Q: What surface of the target does the binder cover?

A: The target is an ImmA/IrrE family metallo-endopeptidase from Eubacteriales. The binder, an 86-residue minibinder with three helices, lies mainly across its C-terminal region, where loops, strands and helices present a mix of hydrophobic and charged side chains. All structures and binding effects here come from computation, with no experimental measurement.

Q: These are the starting sequences.

Target: MDTLRIQQEILDVFETNSIYSFPIDCFSLLRKYGYECLKYSDQNTEKRATCLQVSDDAFRLKNKIYYNDTLQNCRIRFTLMHELGHHVLNHTGDSQQNEADANYFASNILAPRIAIHYSECKNANDVSHIFSMSFSAAEIAFNDYRRWRRYIAYHKMSVLDKDMYRHFFNRNANRFVWHLEQCWDCGREIYNQPGKEICSICSARSGLTFASDSEYSDRLSVDARVLGYITKF

Binder: SRRERRELEEQIYEIKFFVFHLLRRLRRAAQRGSSSRSIKRLERRIKRFLNILKRFIEALKKKGGDVGDLEKRYERNQKKFEEFQQ

Backbone model:
């Protein structure tokens, strides 16, 4: 396995597609590469059975990726990035090495070692939550990160490691940014605070703290207050 | 009147939080690969609330309210909606 080549290809993907935030949007990324992603459950019964005979997870056919949408989201994400790996690495046939390289690509594009470091992950559970990976995939990624940390403590960061750092360095924040949101109200950038869509200034102006989605959904499920507004105007 | 403007401002504020809540649901649904039918249902609800928000902002403007900031925030909500429809 040529890990330097695979890491360089991942950086090229980040640069070409302006990826600055984790978790990455795997569907959007595949569309940028010309793929249409099609759910098994949207196929008729006969075709769905055929899809499952080809793969429990996913397969590529020309410019289409069919995927098993009944799997957990984290498994779907990994599977989609595995297929992107085959595309980016220019794989033309089935081989044990090609599958291993695609797995390495998927793990490292979803949770780069540098992003695991700067997000201050302390264990696999942190990696799983921050990067939307299954716990088993997050264990592998975190162990790879620990090996890399030991390696660079002895050998220093490579040019590629420094280029990866530079890509995620945000001049406005003057630091490494692994999660980037623009306030949905004022447009101000919000750095490294996943789950925060409204900046502190706009949140304070509103006087409301945003409750959980379930709390708001329960209150608004009937839309009675909105219907009242419509009839008034 | 001052009373009418305050009432409109309160209603605009509440509708903004409905829109924000629905936009969060849309982004989450899109990230999970939710079905096309459920996504389109959310999109129709968001479009309806954005239209209501626009009308209330216009009503506030007609009553002499300063809506420049609200119009900018409405445009950001519209852009987020378009982004999440990808």
């Amino acid at each position: 396995m040529d890990t330097l080549r695979i890491q360089q290809e991942i950086l090229d993907v980040f640069e070409t597609n302006s990826i600055y935030s984790f978790p990455i949007d795997c569907f959007s990324l595949l569309r940028k590469y010309g793929y249409e992603c099609l759910k098994y459950s949207d196929q008729n019964t006969e075709k769905r059975a055929t899809c499952l005979q080809v793969s429990d997870d996913a397969f590529r056919l020309k410019n289409k990726i069919y995927y098993n949408d009944t799997l957990q989201n984290c498994r779907i994400r990994f599977t989609l990035m595995h297929e992107l790996g085959h595309h980016v690495l220019n794989h033309t046939g089935d081989s044990q090495q090609n599958e291993a390289d695609a797995n390495y690509f998927a793990s490292n594009i979803l949770a780069p070692r540098i992003a695991i470091h700067y997000s201050e992950c302390k264990n696999a559970n942190d990696v799983s939550h921050i990067f939307s990976m299954s716990f088993s995939a997050a264990e592998i990624a975190f162990n790879d990160y620990r090996r890399w940390r030991r390696y660079i403590a002895y050998h220093k960061m490579s040019v590629l490691d420094k280029d990866m750092y530079r890509h995620f360095f945000n001049r406005n924040a003057n630091r490494f940014v692994w999660h980037l949101e623009q306030c949905w109200d004022c447009g101000r950038e919000i750095y490294n605070q996943p789950g925060k869509e409204i900046c502190s200034i706009c949140s304070a102006r509103s006087g409301l703290t945003f409750a959980s989605d379930s709390e708001y959904s329960d209150r608004l499920s009937v839309d009675a207050r909105v219907l009242g507004y419509i009839t008034k105007f | 009147s001052r009373r009418e403007r305050r009432e409109l401002e309160e209603q605009i504020y509440e509708i903004k939080f409905f829109v924000f809540h629905l936009l969060r649901r849309l982004r989450r649904a899109a990230q999970r690969g939710s079905s096309s039918r459920s996504i389109k249902r959310l999109e129709r609800r968001i479009k309806r609330f954005l239209n209501i928000l626009k009308r209330f902002i216009e009503a506030l403007k007609k009553k002499g309210g300063d809506v420049g900031d609200l119009e900018k925030r409405y445009e950001r909500n519209q852009k987020k909606f378009e982004e999440f429809q990808q």

Would Q31N be a step backward for this binder?

A: No, more like standing still, by prediction. Binder Q31, in helix 1, only grazes target F27 and N73, and the shorter asparagine grazes N73 alone. So marginal a position probably has little to lose. The starting sequence remains the working design.

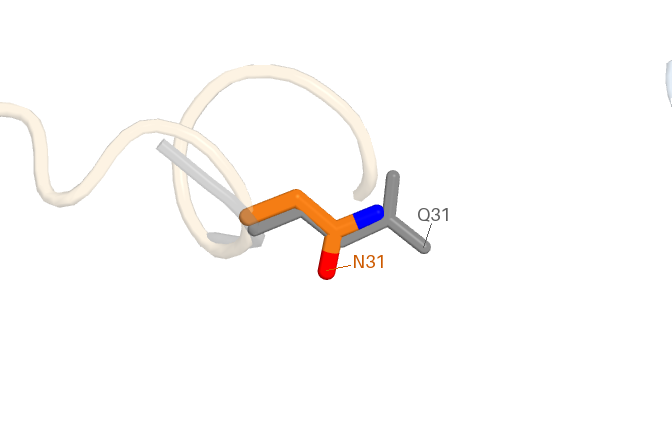
Q31N, with no target residue near enough to draw; close-ups show the old side chain in gray, the new in orange and target residues in blue. Throughout, dashed lines are the polar contacts of just the one model drawn; the text goes by what most predictions agree on, which may be fewer bonds.

Q: Rate Y13D as positive, negative, or null for affinity.

A: Negative, most likely, according to the prediction. Binder Y13, in helix 1, has no consistent target contact at this stage, yet the mutant cannot be placed reliably. The contacts do not explain the cost of trading this ring for a small acid.

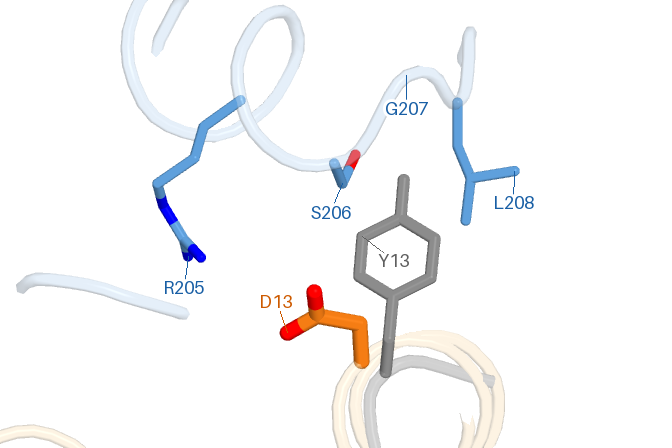
Y13D beside target R205, S206, G207 and L208.

Q: Is F56L harmful or helpful?

A: Harmful, the prediction suggests. Binder F56, in helix 2, rests against target Y229 and F233, and with leucine the binding position becomes uncertain. Leucine is hydrophobic too, so this aromatic patch may need the size and flat face of a ring.

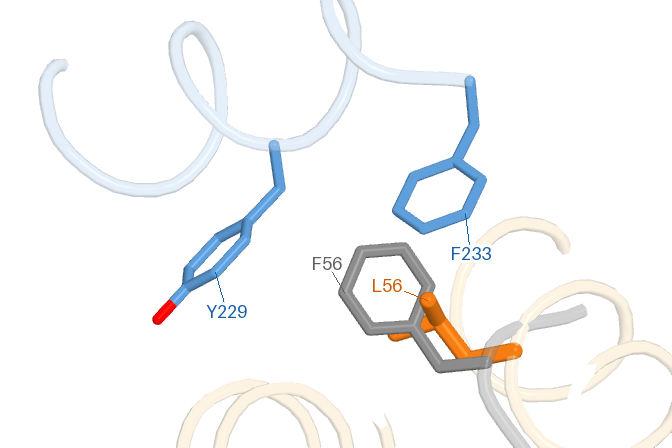
F56L with target Y229 and F233.

Q: Suppose A30R and I52Q were present. Would this become a poorer binder?

A: Yes, a poorer one is predicted. Binder A30, in helix 1, makes no lasting contact, while I52, in helix 2, meets target V226 and I230. The mutant has no dependable pose. A polar amide would suit those greasy neighbours badly, but either mutation could be responsible.

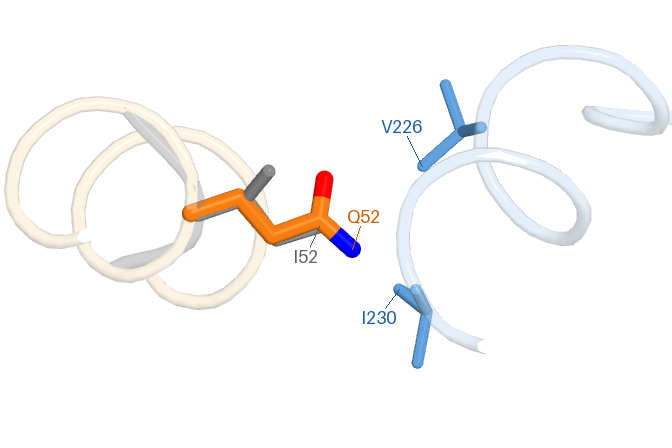
I52Q, laid onto the earlier pose, with target V226 and I230.

Q: Predict the outcome of Q11I with R76Q on complex formation.

A: Complex formation is predicted to be disfavoured. Binder Q11, in helix 1, lies against target Y229 and F233. Binder R76, in helix 3, hydrogen-bonds to the backbone of target C186 and contacts C186 and G187. The mutant's placement is unresolved. Glutamine may be too short for that backbone bond, though the two effects cannot be separated.

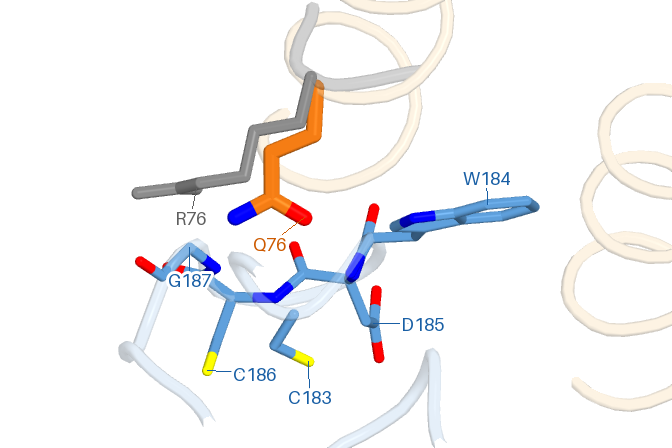
R76Q, laid onto the earlier pose, with target residues C183 to G187.

Q: Would L8I be a step backward?

A: No, a predicted step forward. Binder L8, in helix 1, touches target F233, whereas isoleucine holds no steady contact in this model. Binder F20 does gain contact with target D185, so the branched side chain may subtly reseat the helix, but the cause is unclear. L8I joins the working design.

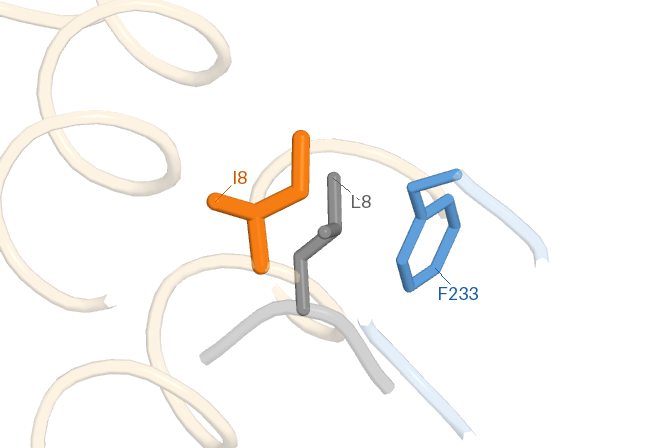
L8I near target F233.

Q: How does K16R with F17Y rate for affinity?

A: Most likely negative, as modelled. Both lie in helix 1. Binder position 16 keeps its salt bridge to target D185, and position 17 still sits against target L208 and R219. Similar chemistry preserves the partners, and the contacts reveal neither the reason for the loss nor which mutation causes it.

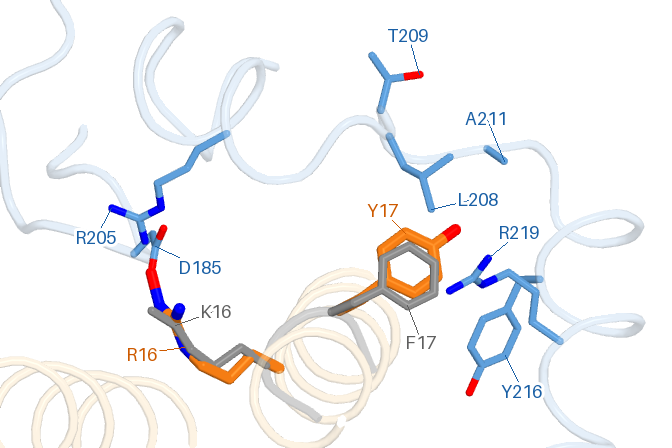
K16R and F17Y among target residues including D185, L208 and R219.

Q: Is R27Q harmful or helpful?

A: Apparently harmful to predicted binding. Binder R27, in helix 1, forms salt bridges with target E181 and E197 and leans on target W184. Neutral glutamine keeps only the tryptophan contact. Binder R25 gains a bridge to target D213, while binder R45 loses one to target D223. The two glutamates seem to need a positive partner.

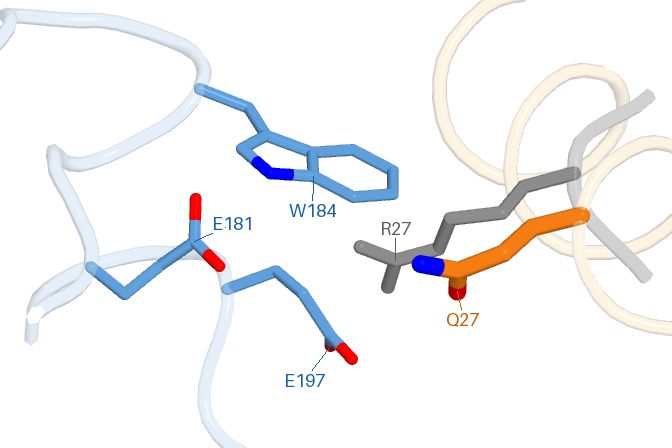
R27Q with target E181, W184 and E197.

Q: Suppose I15W were present. Would the binder be poorer?

A: Yes, far poorer, the prediction says. Binder I15, in helix 1, fits against target V226, and with tryptophan no reliable arrangement emerges. The bulky double ring probably overfills the space.

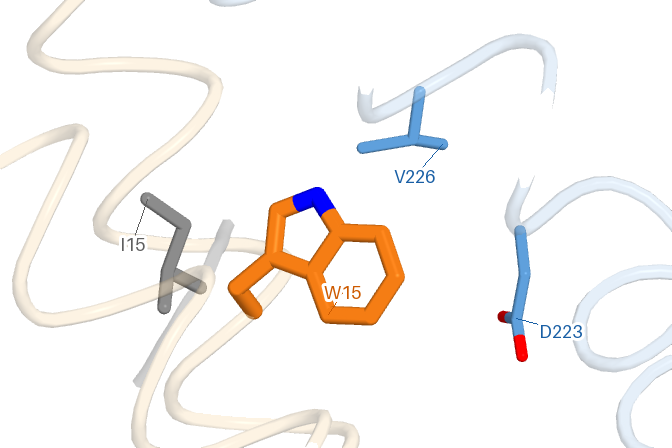
I15W with target D223 and V226.

Q: What would F84W do to complex formation?

A: It is predicted to be strongly disfavoured. Binder position 84, near the end of helix 3, contacts target W184 with either ring. The larger one may fit awkwardly, but the unchanged contact does not account for so large a loss.

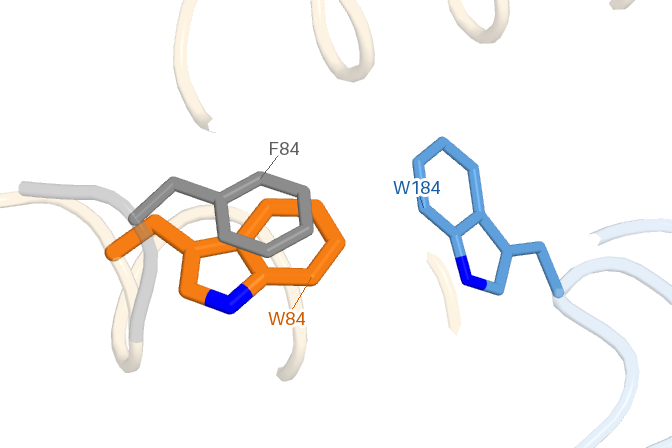
F84W against target W184.

Q: Would N77I set the binder back?

A: No, it is expected to move it forward. Binder position 77, in helix 3, only brushes target W184 before and after. The pose shifts, however: binder R24 gains packing against target E197, and binder R45 loses its bridge to target D223. A hydrophobic residue near the tryptophan may help the binder settle differently. The working design now carries L8I and N77I.

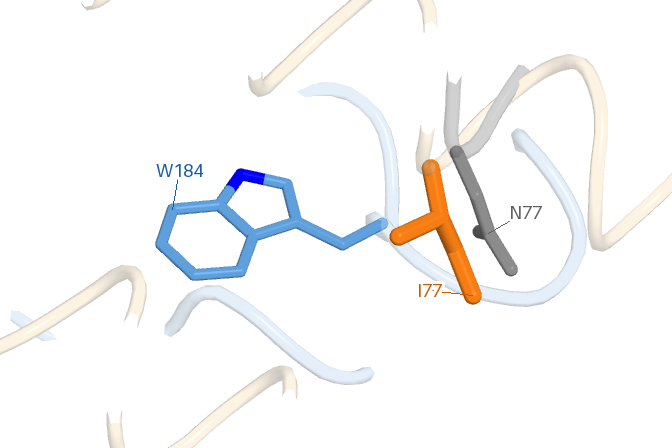
N77I near target W184.

Q: Rate F18L as positive, negative, or null.

A: Null, most likely, for predicted affinity. Binder F18, in helix 1, touches target Y216 and L220, and leucine retains only Y216. Binder R27 also loses its bridge to target E181. A ring seems dispensable here, but the mutation is not kept.

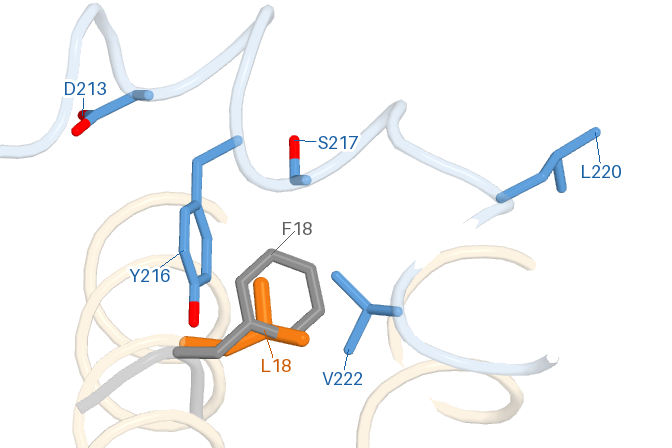
F18L among target residues including Y216 and L220.

Q: Is F18Y with F84M harmful or helpful?

A: Helpful, apparently, in the prediction. Binder Y18 keeps target Y216 but gives up L220, and binder M84 takes over the contact with target W184. Binder R45 regains its bridge to target D223, while binder R27 loses packing against target W184 and E197. Flexible methionine might fit the tryptophan better than a rigid ring, but neither mutation is tested alone. Both enter the working design.

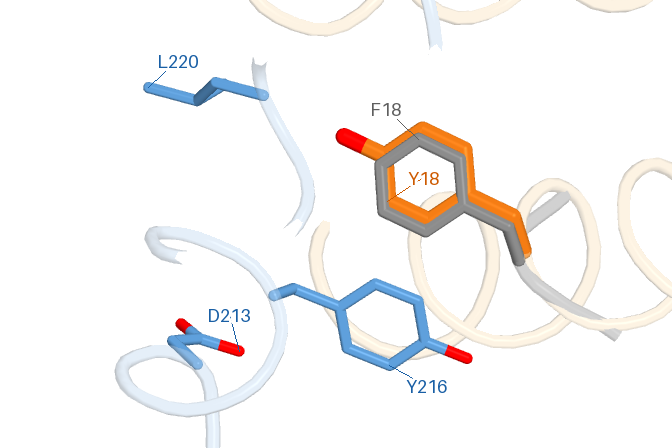
F18Y with target D213, Y216 and L220.

Q: Suppose R24M and A59I were present. Would binding be poorer?

A: No, it is modelled as about as good as before. At binder position 24, in helix 1, methionine gives up the salt bridge to target E197, still touches W184 and E197, and adds I198. In helix 2, binder I59 reaches target F233, which alanine does not. Contacts with target V226 and D223 are lost elsewhere, so gains and losses may cancel. Neither mutation is retained.

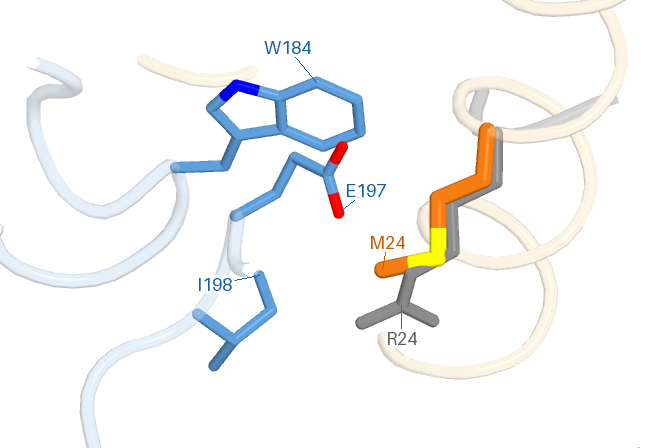
R24M, from the double mutant, with target W184, E197 and I198.

Q: Predict the outcome of R24M alone.

A: It is predicted to leave complex formation essentially unaffected. Methionine again trades the bridge to target E197 for contact with target I198. Binder Y18 gains a hydrogen bond to target D213, while binder E14 and R45 lose salt bridges. Packing may compensate for the missing charge, and A59I seems to add little on top. R24 stays.

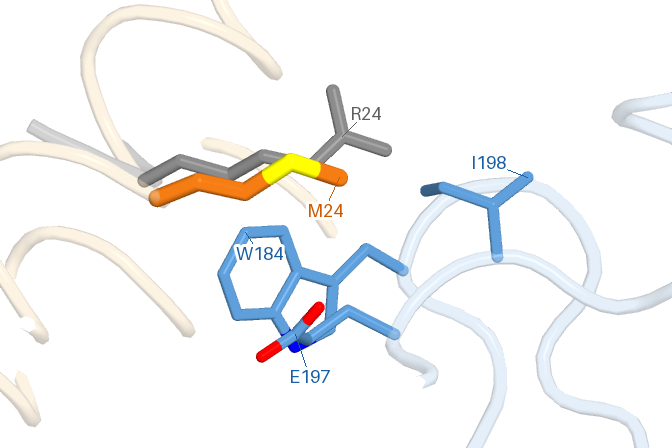
R24M alone, with target W184, E197 and I198.

Q: Which design is best overall?

A: The one carrying L8I, F18Y, N77I and F84M, predicted to bind far better than the start, with a confidently modelled interface.

Final binder: SRRERREIEEQIYEIKFYVFHLLRRLRRAAQRGSSSRSIKRLERRIKRFLNILKRFIEALKKKGGDVGDLEKRYERIQKKFEEMQQ

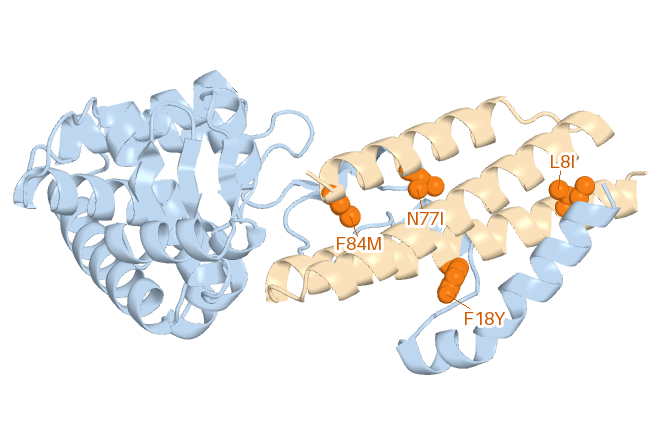
The final complex, target in pale blue and binder in pale orange, with side chains that differ from the start as orange spheres.

Q: What does this target want from a binder?

A: The predictions favour hydrophobic cover in two places. Target V226, Y229, I230 and F233 take binder I8, I15, I52 and the ring of F56. Target W184 takes binder F20, L23 and M84, with I77 favoured nearby. Between them, binder Y13 contacts target R205 and S206 in the final model, hydrogen-bonding to their backbone.

Positive side chains meet the target's acids: binder R27 pairs with E181 and E197, binder K80 with E181, and binder K16 and R73 with D185. Binder R76 bonds to the neighbouring backbone. Binder positions 18, 24 and 31 tolerate some change.

The predictions argue against tryptophan at binder positions 15 or 84, leucine at 56, aspartate at 13 and neutral glutamine at 27. A30R with I52Q, Q11I with R76Q, and K16R with F17Y are disfavoured as pairs.